# Reshaping a minibinder against a bacterial DGC domain protein

The target, a bacterial DGC domain protein: MEPVKVGVISCSGEDCLGGTISRLATRKILERIRLGESVTICLPLFIAGGEEERVFATLFPTITVDGCGKWCAKRATEELSGKVSDTVQVSDIIGQEAAESPVLSTRNLSKEHLEMVDKVAEQIRVKLDRLVDENK

The starting minibinder, 63 residues long: SFFIDILKDFKYFDFDEEQKERLLNVVKKWFKEDKDEEDKKFIKKVFSSMGFDPKYYLDFLEN

Folding the sequences together gives this model.
Amino acid sequence: MEPVKVGVISCSGEDCLGGTISRLATRKILERIRLGESVTICLPLFIAGGEEERVFATLFPTITVDGCGKWCAKRATEELSGKVSDTVQVSDIIGQEAAESPVLSTRNLSKEHLEMVDKVAEQIRVKLDRLVDENK
Amino acid sequence: SFFIDILKDFKYFDFDEEQKERLLNVVKKWFKEDKDEEDKKFIKKVFSSMGFDPKYYLDFLEN
Repeated sequence: MEPVKVGVISCSGEDCLGGTISRLATRKILERIRLGESVTICLPLFIAGGEEERVFATLFPTITVDGCGKWCAKRATEELSGKVSDTVQVSDIIGQEAAESPVLSTRNLSKEHLEMVDKVAEQIRVKLDRLVDENK
Repeated sequence: SFFIDILKDFKYFDFDEEQKERLLNVVKKWFKEDKDEEDKKFIKKVFSSMGFDPKYYLDFLEN
């Protein structure tokens, strides 16, 4: 019996709410919700990566989580590594206007923003659990 | 601002020379594909702050 691990790569944008939500939701999956079943690589190290980093999506079924319609995490993964097994677009969940809004303070996120993180994390979890089940 | 959010974090990484070269090649490819002139000034600023010699990035930004 070998545990299946699913890759989760978030965009690293910090200037907009969608990027912040994307990163925080992915962190919640990795550190709390599906610890032991999820792996990641940060997007800057992935983009500057070599062969060891570039095999990521060939080793793990991979979900990309993007904060807005630019699709940076999906594009980087498809171009530099391999097939993207599923996607989460934060702007589809919280709305494009909200996702593109500036983040005024990351230290004191509102209850509404924290609820957005939970909504996005739930979408990641559903897709992660499906991929784990499909790859048993 | 396709690259703006990604590139803001790059200055905090201590990349070796091979990582810098790979980063430059990816940015060059994406800049030419997207053809977003607003990214030109931001790319110059970020690579300058990371210590890249201007000769490595100005050629593809201006051609």

The site centered on a hydrophobic stretch of target helix made up of L43, P44, L45, I47 and A48, followed by a loop at G49 and G50. Another target helix supplied C72, R75, A76, E79 and L80, while a loop carrying S12, E14 and D15 formed a polar edge. The binder met this surface with its first two helices and the adjoining loops.

Every structure and outcome here was computed, and none came from a binding experiment. At each step, a script made one or two substitutions in the parent sequence, meaning the best design up to that point. Substitutions always refer to the binder.

## Around target P44 and I47

The first step combined F10Y and F13P. Binder F10 had rested against target P44 and I47, and binder F13 had covered target C42, P44 and L45. The calculation was essentially indifferent, and the parent sequence stayed. Neither new residue kept a steady hold on the target, so the contacts do not explain why the pair was tolerated.

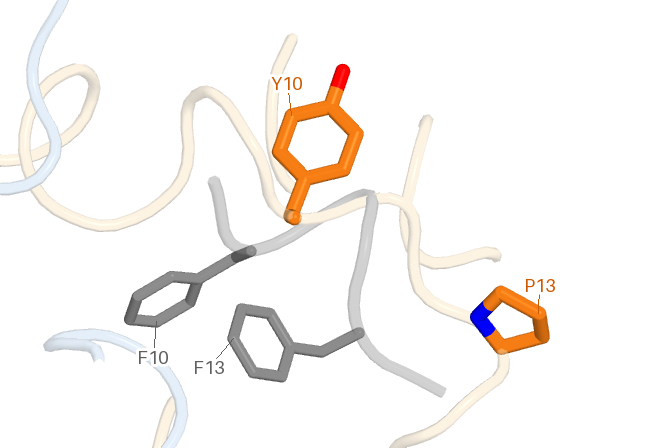
F10Y and F13P, with the old binder laid onto the new pose, old side chains in gray and new ones in orange; target residues, blue in other close-ups, are too distant to appear. The close-ups each come from a single predicted structure, whose polar contacts are dashed; the text counts only contacts that most of the models share.

Next came L23E, at a helix 2 leucine that only grazed target I47 and A48. It was strongly disfavored by the calculation, and no reliable bound arrangement emerged. Glutamate probably paid a high price for giving up water beside two nonpolar side chains that could not offset its charge.

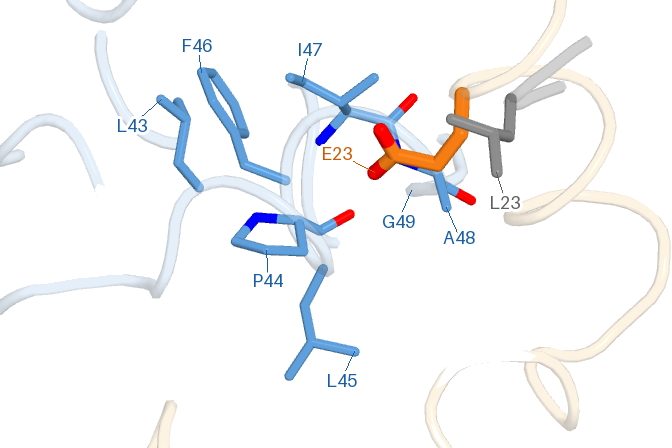
L23E laid onto the parent's pose, beside target residues L43 through G49.

## The binder's N-terminus and the target's C72 to L80 helix

F2W and I6V changed a phenylalanine that lay against target K70 and an isoleucine that touched target L43, I47 and C72. The pair was neither favored nor disfavored, and was not kept. Binder W2 reached target C72, R75 and A76, while the valine retained the isoleucine's partners. Gains elsewhere may have been offset by the loss of salt bridges from binder E33 and D34 to target R75.

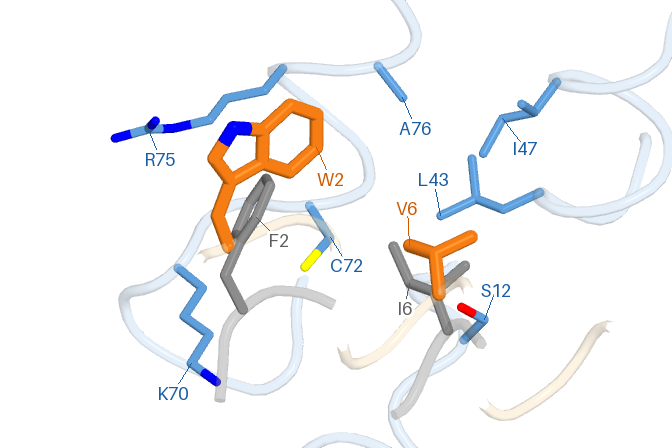
F2W and I6V near target L43, I47, K70, C72, R75 and A76.

The following step paired F2D with F10V, replacing the rings beside target K70 and target P44 and I47, respectively. Again the calculation showed no real preference, leaving the parent sequence in place. The aspartate lay against target K70, W71 and C72, whereas the short valine only brushed target P44. In this background, a ring at binder position 10 appeared dispensable.

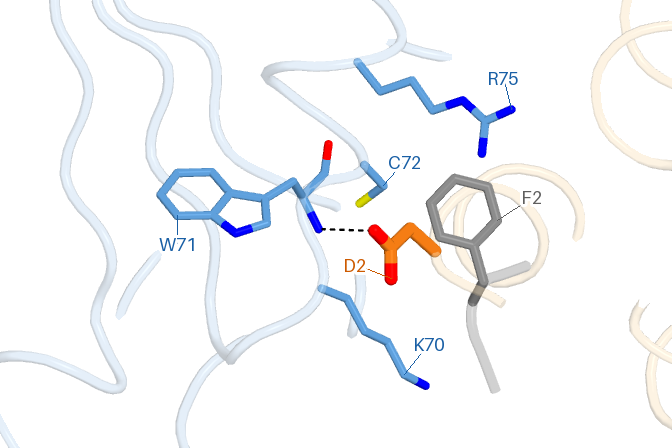
F2D with target K70, W71, C72 and R75.

F2W, at the contact with target K70, was then tried with W30A. Binder W30 had spanned target I47, R75, A76 and E79, donating a hydrogen bond to the last. The calculation disfavored this variant and could not place it with confidence. Losing the broad indole surface at position 30 is a plausible cause, although neither substitution was tested alone.

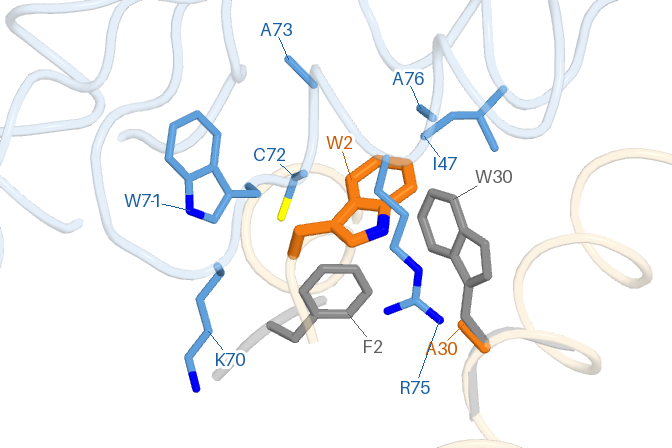
F2W and W30A laid onto the parent's pose, with target I47, K70, C72, R75 and A76.

## Facing target A48 and its neighbors

F15K put a lysine in place of a loop phenylalanine that had contacted target P44 and A48. The result was heavily disfavored, with no dependable pose. Proline and alanine offer a ring nonpolar surface but have no countercharge for lysine, which likely made the new residue a poor match.

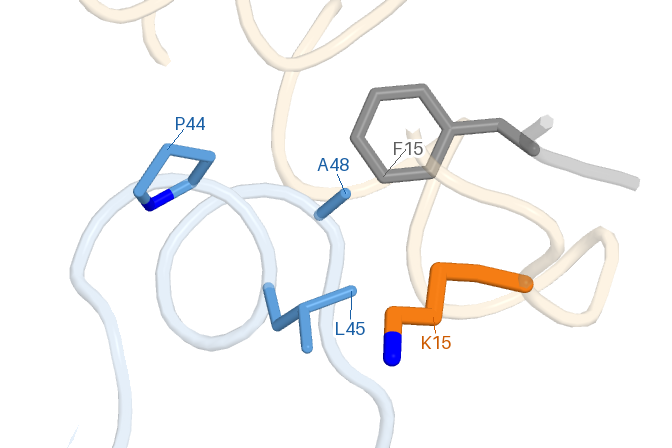
F15K laid onto the parent's pose, next to target P44, L45 and A48.

R22T and D34E came together. Binder R22 had lain along target A48, G49 and G50, hydrogen bonding to the backbone of the first two, and binder D34 had formed a salt bridge with target R75. This pair was disfavored by the calculation. Its pose was uncertain, but threonine may have been too short to reach that backbone, and the longer acid may also have contributed.

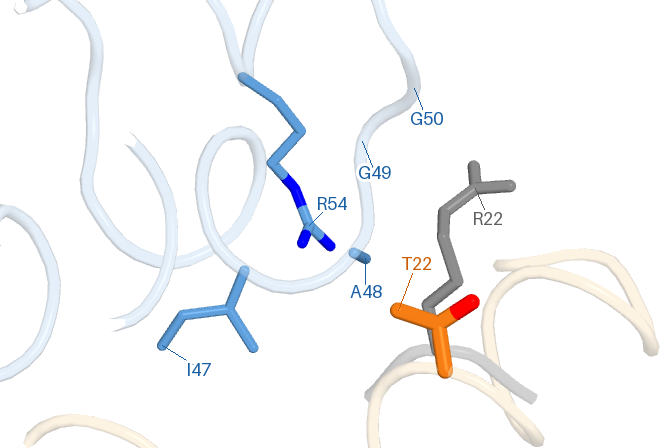
R22T with target I47, A48, G49, G50 and R54.

The next step joined F2W to L23I, changing the ring on target K70 and the leucine that skimmed target I47 and A48. The calculation strongly favored the combination, which became the parent sequence. Binder W2 settled on target C72, R75 and A76, and binder I23 sat firmly against target I47 and A48. Binder W30 also gained target L80, though it lost its hydrogen bond to target E79. A larger ring and a differently branched aliphatic chain probably improved the fit, but the credit cannot be divided between them.

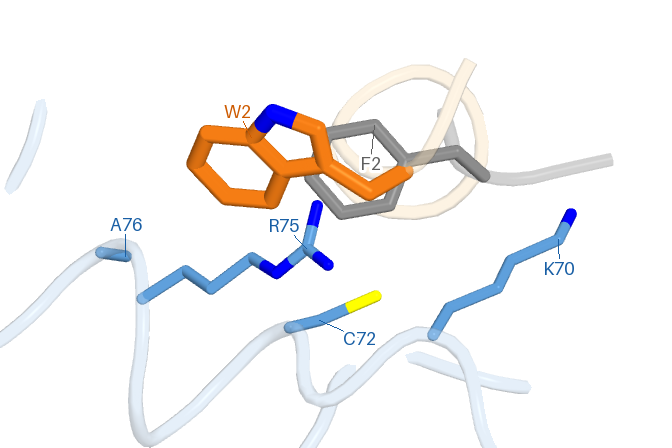
F2W beside target K70, C72, R75 and A76.

From this parent, F10Y and I23M altered two neighbors of target I47, the first also touching target P44 and the second target A48. The variant was disfavored. Methionine kept the same partners, but tyrosine made no lasting contact, and binder D9 lost a hydrogen bond to target S12. Either the added hydroxyl or methionine's flexibility could have loosened the fit.

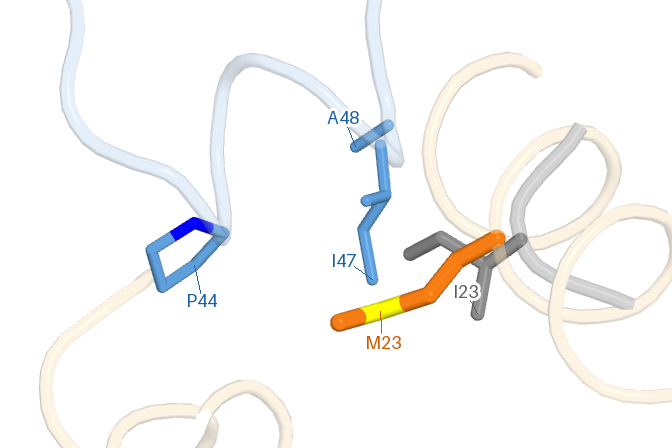
I23M facing target P44, I47 and A48.

## Around the rim of the site

F3Y and E33G replaced a phenylalanine with no steady target partner and a glutamate close to the like-charged target E79. Favored by the calculation, both were carried forward. Neither new residue engaged the target consistently, but binder W2 gained contact with target E79. Relief of charge repulsion is a reasonable explanation, though a contribution from the tyrosine cannot be excluded.

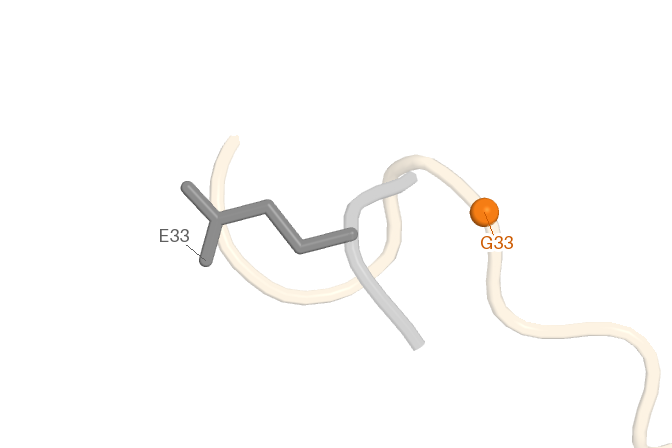
E33G, with no target residue near enough to be drawn.

R22W exchanged the arginine that ran along target A48 to G50 and hydrogen bonded to the A48 backbone. The calculation disfavored it. Tryptophan covered the same residues and added target R54, but the hydrogen bond was gone. As with the earlier threonine variant, this suggested that the exposed backbone suited a long, flexible hydrogen bond donor.

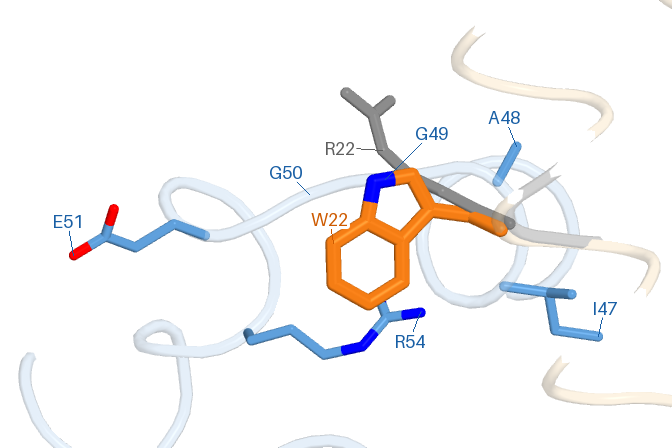
R22W against target A48, G49, G50 and R54.

E62N removed a charge in binder helix 4, at a position with no regular target contact. It made no appreciable difference to the calculation and was not retained. The asparagine found no partner either, as expected outside the interface.

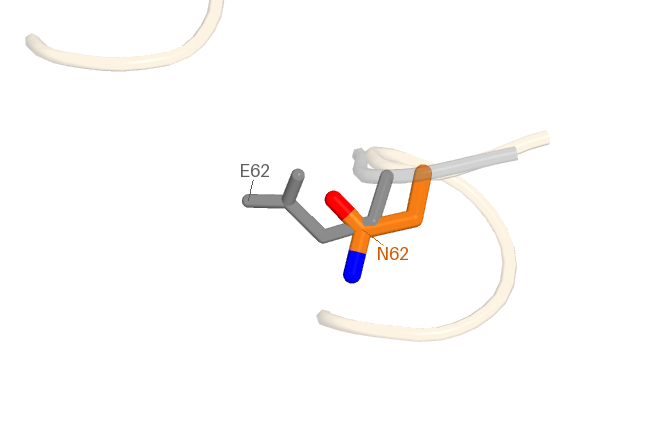
E62N, with no target residue within drawing range.

## Along the target's L43 to A48 stretch and its flanks

F15M replaced the loop ring that now rested on target A48 alone. The calculation came out strongly against it. Methionine did not maintain target contact, and nearby binder F13 lost target L45. Together with F15K, this suggested that hydrophobicity was not enough, and that the rigid ring helped hold the loop in shape.

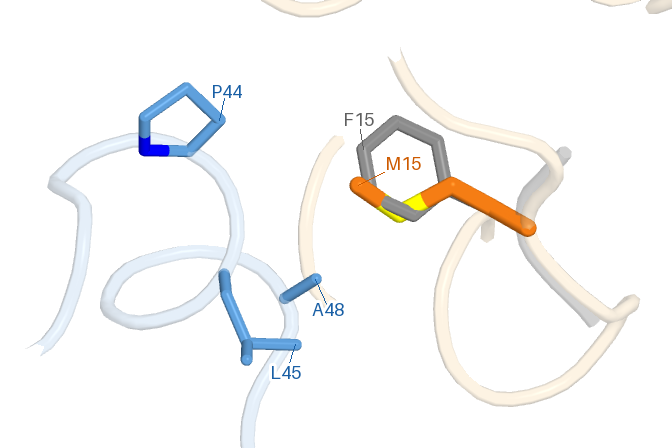
F15M near target P44, L45 and A48.

F10M was paired with L58N, changing the ring on target P44 and I47 and a helix 4 leucine without a stable target contact. The pair was disfavored. Methionine preserved both contacts and asparagine made none, while binder W2 lost target E79. These small shifts leave the cause unclear, though a polar residue at position 58 might have unsettled the binder's own fold.

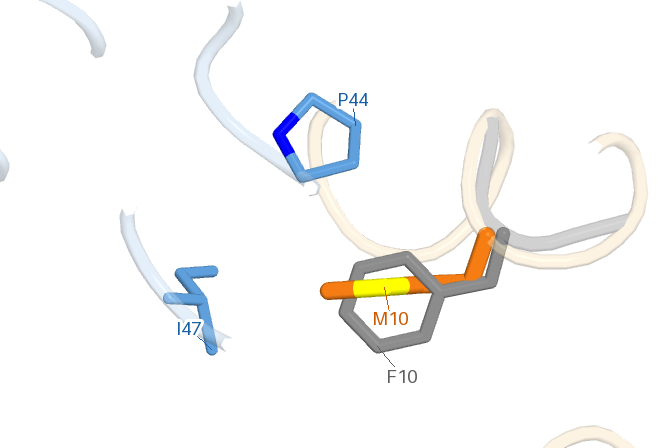
F10M with target P44 and I47.

D9E lengthened an acid that hydrogen bonded to target S12, formed a salt bridge with target R23 and sat near target E14. The calculation put it about level with the parent sequence, which was kept. Glutamate still touched target S12 but lost both polar bonds, hinting that they added little net benefit.

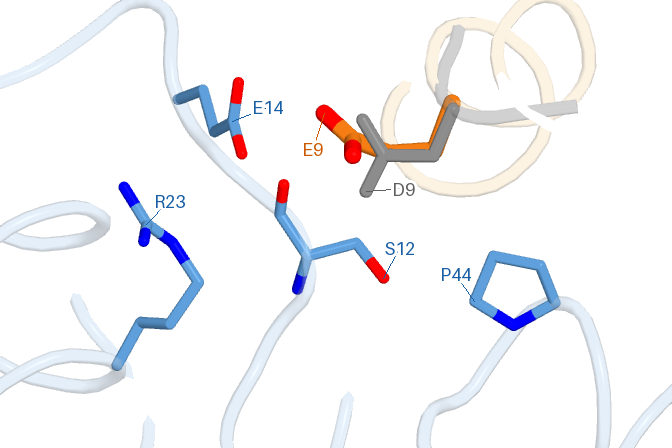
D9E among target S12, E14, R23 and P44.

## Between the two target helices

I23M returned alongside W30Q. Binder I23 had contacted target I47 and A48, and binder W30 had bridged target I47, A76, E79 and L80. This step was strongly disfavored by the calculation. Methionine again kept its partners, but glutamine reached only target E79, with a hydrogen bond. That bond probably could not replace a ring spanning both helices, although I23M may share the blame.

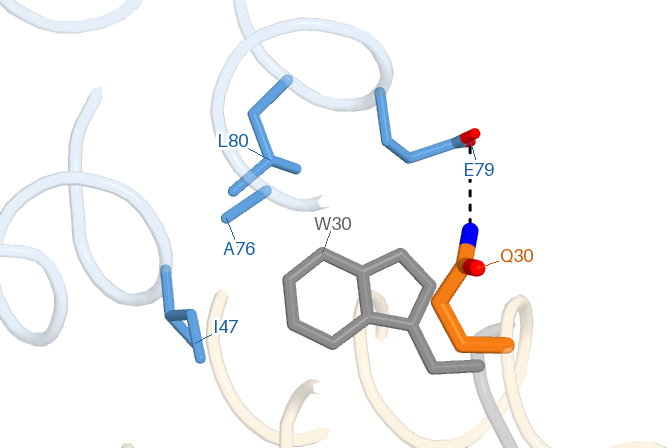
W30Q with target I47, A76, E79 and L80.

V27F enlarged a helix 2 valine that had no consistent contact with the target. The calculation favored it, and it entered the parent sequence. The phenylalanine reached target I47, likely filling out the hydrophobic enclosure formed by binder I6, F10, I23, V26 and W30.

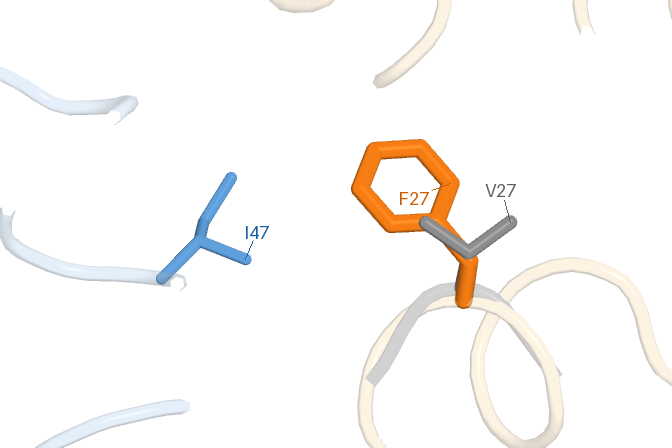
V27F beside target I47.

W2F and I23L restored two starting residues, replacing the tryptophan on target R75, A76 and E79 and the isoleucine on target I47 and A48. The reversal was heavily disfavored. The smaller ring touched only target C72 and R75, while leucine kept both partners. This supported the value of the W2 and I23 pair, again without separating their effects.

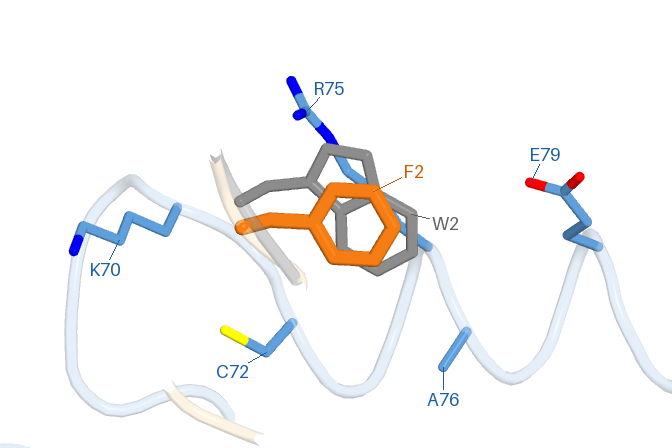
W2F near target K70, C72, R75, A76 and E79.

I6Y and F13I changed an isoleucine nestled against target S12, L43, P44 and I47 and a ring covering target C42, P44 and L45. The calculation strongly disfavored them and gave no trustworthy pose. Tyrosine may have crowded a space that had earlier accepted valine. Position 13 had tolerated proline in a different background, but the isoleucine could still have contributed.

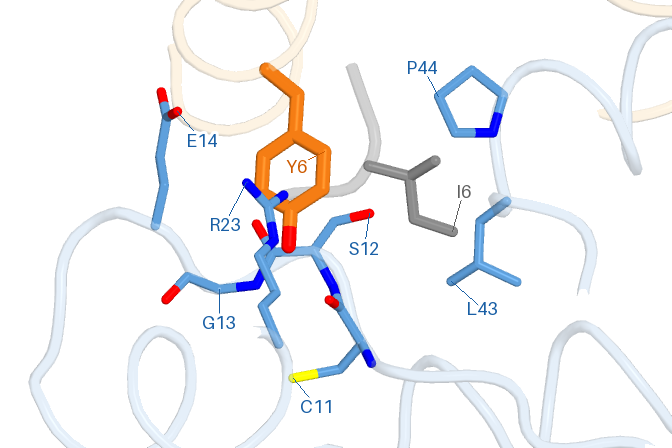
I6Y laid onto the parent's pose, with target S12, G13, E14, R23, L43 and P44.

## The interface as a whole

The best design carried F2W, F3Y, L23I, V27F and E33G. It was strongly favored over the start by the calculation, and its interface was predicted with confidence.

Its sequence: SWYIDILKDFKYFDFDEEQKERILNVFKKWFKGDKDEEDKKFIKKVFSSMGFDPKYYLDFLEN

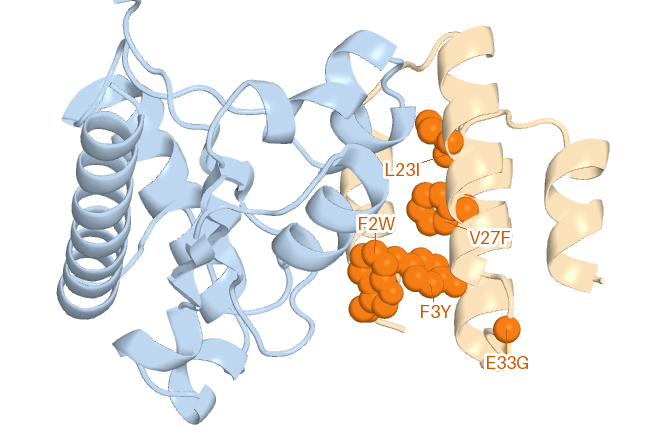
The final complex, with the target in pale blue, the binder in pale orange and side chains that differ from the start as orange spheres.

The predictions favored a binder that surrounded target I47 and A48 with well-fitted hydrophobic side chains: compact aliphatic ones at binder positions 6 and 23, and phenylalanines at 15 and 27. Against the target helix bearing A76 and E79, they favored tryptophan at binder position 30 and, in combination with I23, at position 2. At the rim, they preferred binder R22 beside the target's glycine loop and, less certainly, no acid at binder position 33.

The changes to avoid, by the same predictions, were a charge at binder position 15 or 23, a flexible replacement for F15, and probably a smaller residue at 30 or a bulky one at 6. Binder positions 10 and 13 gave mixed evidence, while 9 and 62 each tolerated a modest substitution.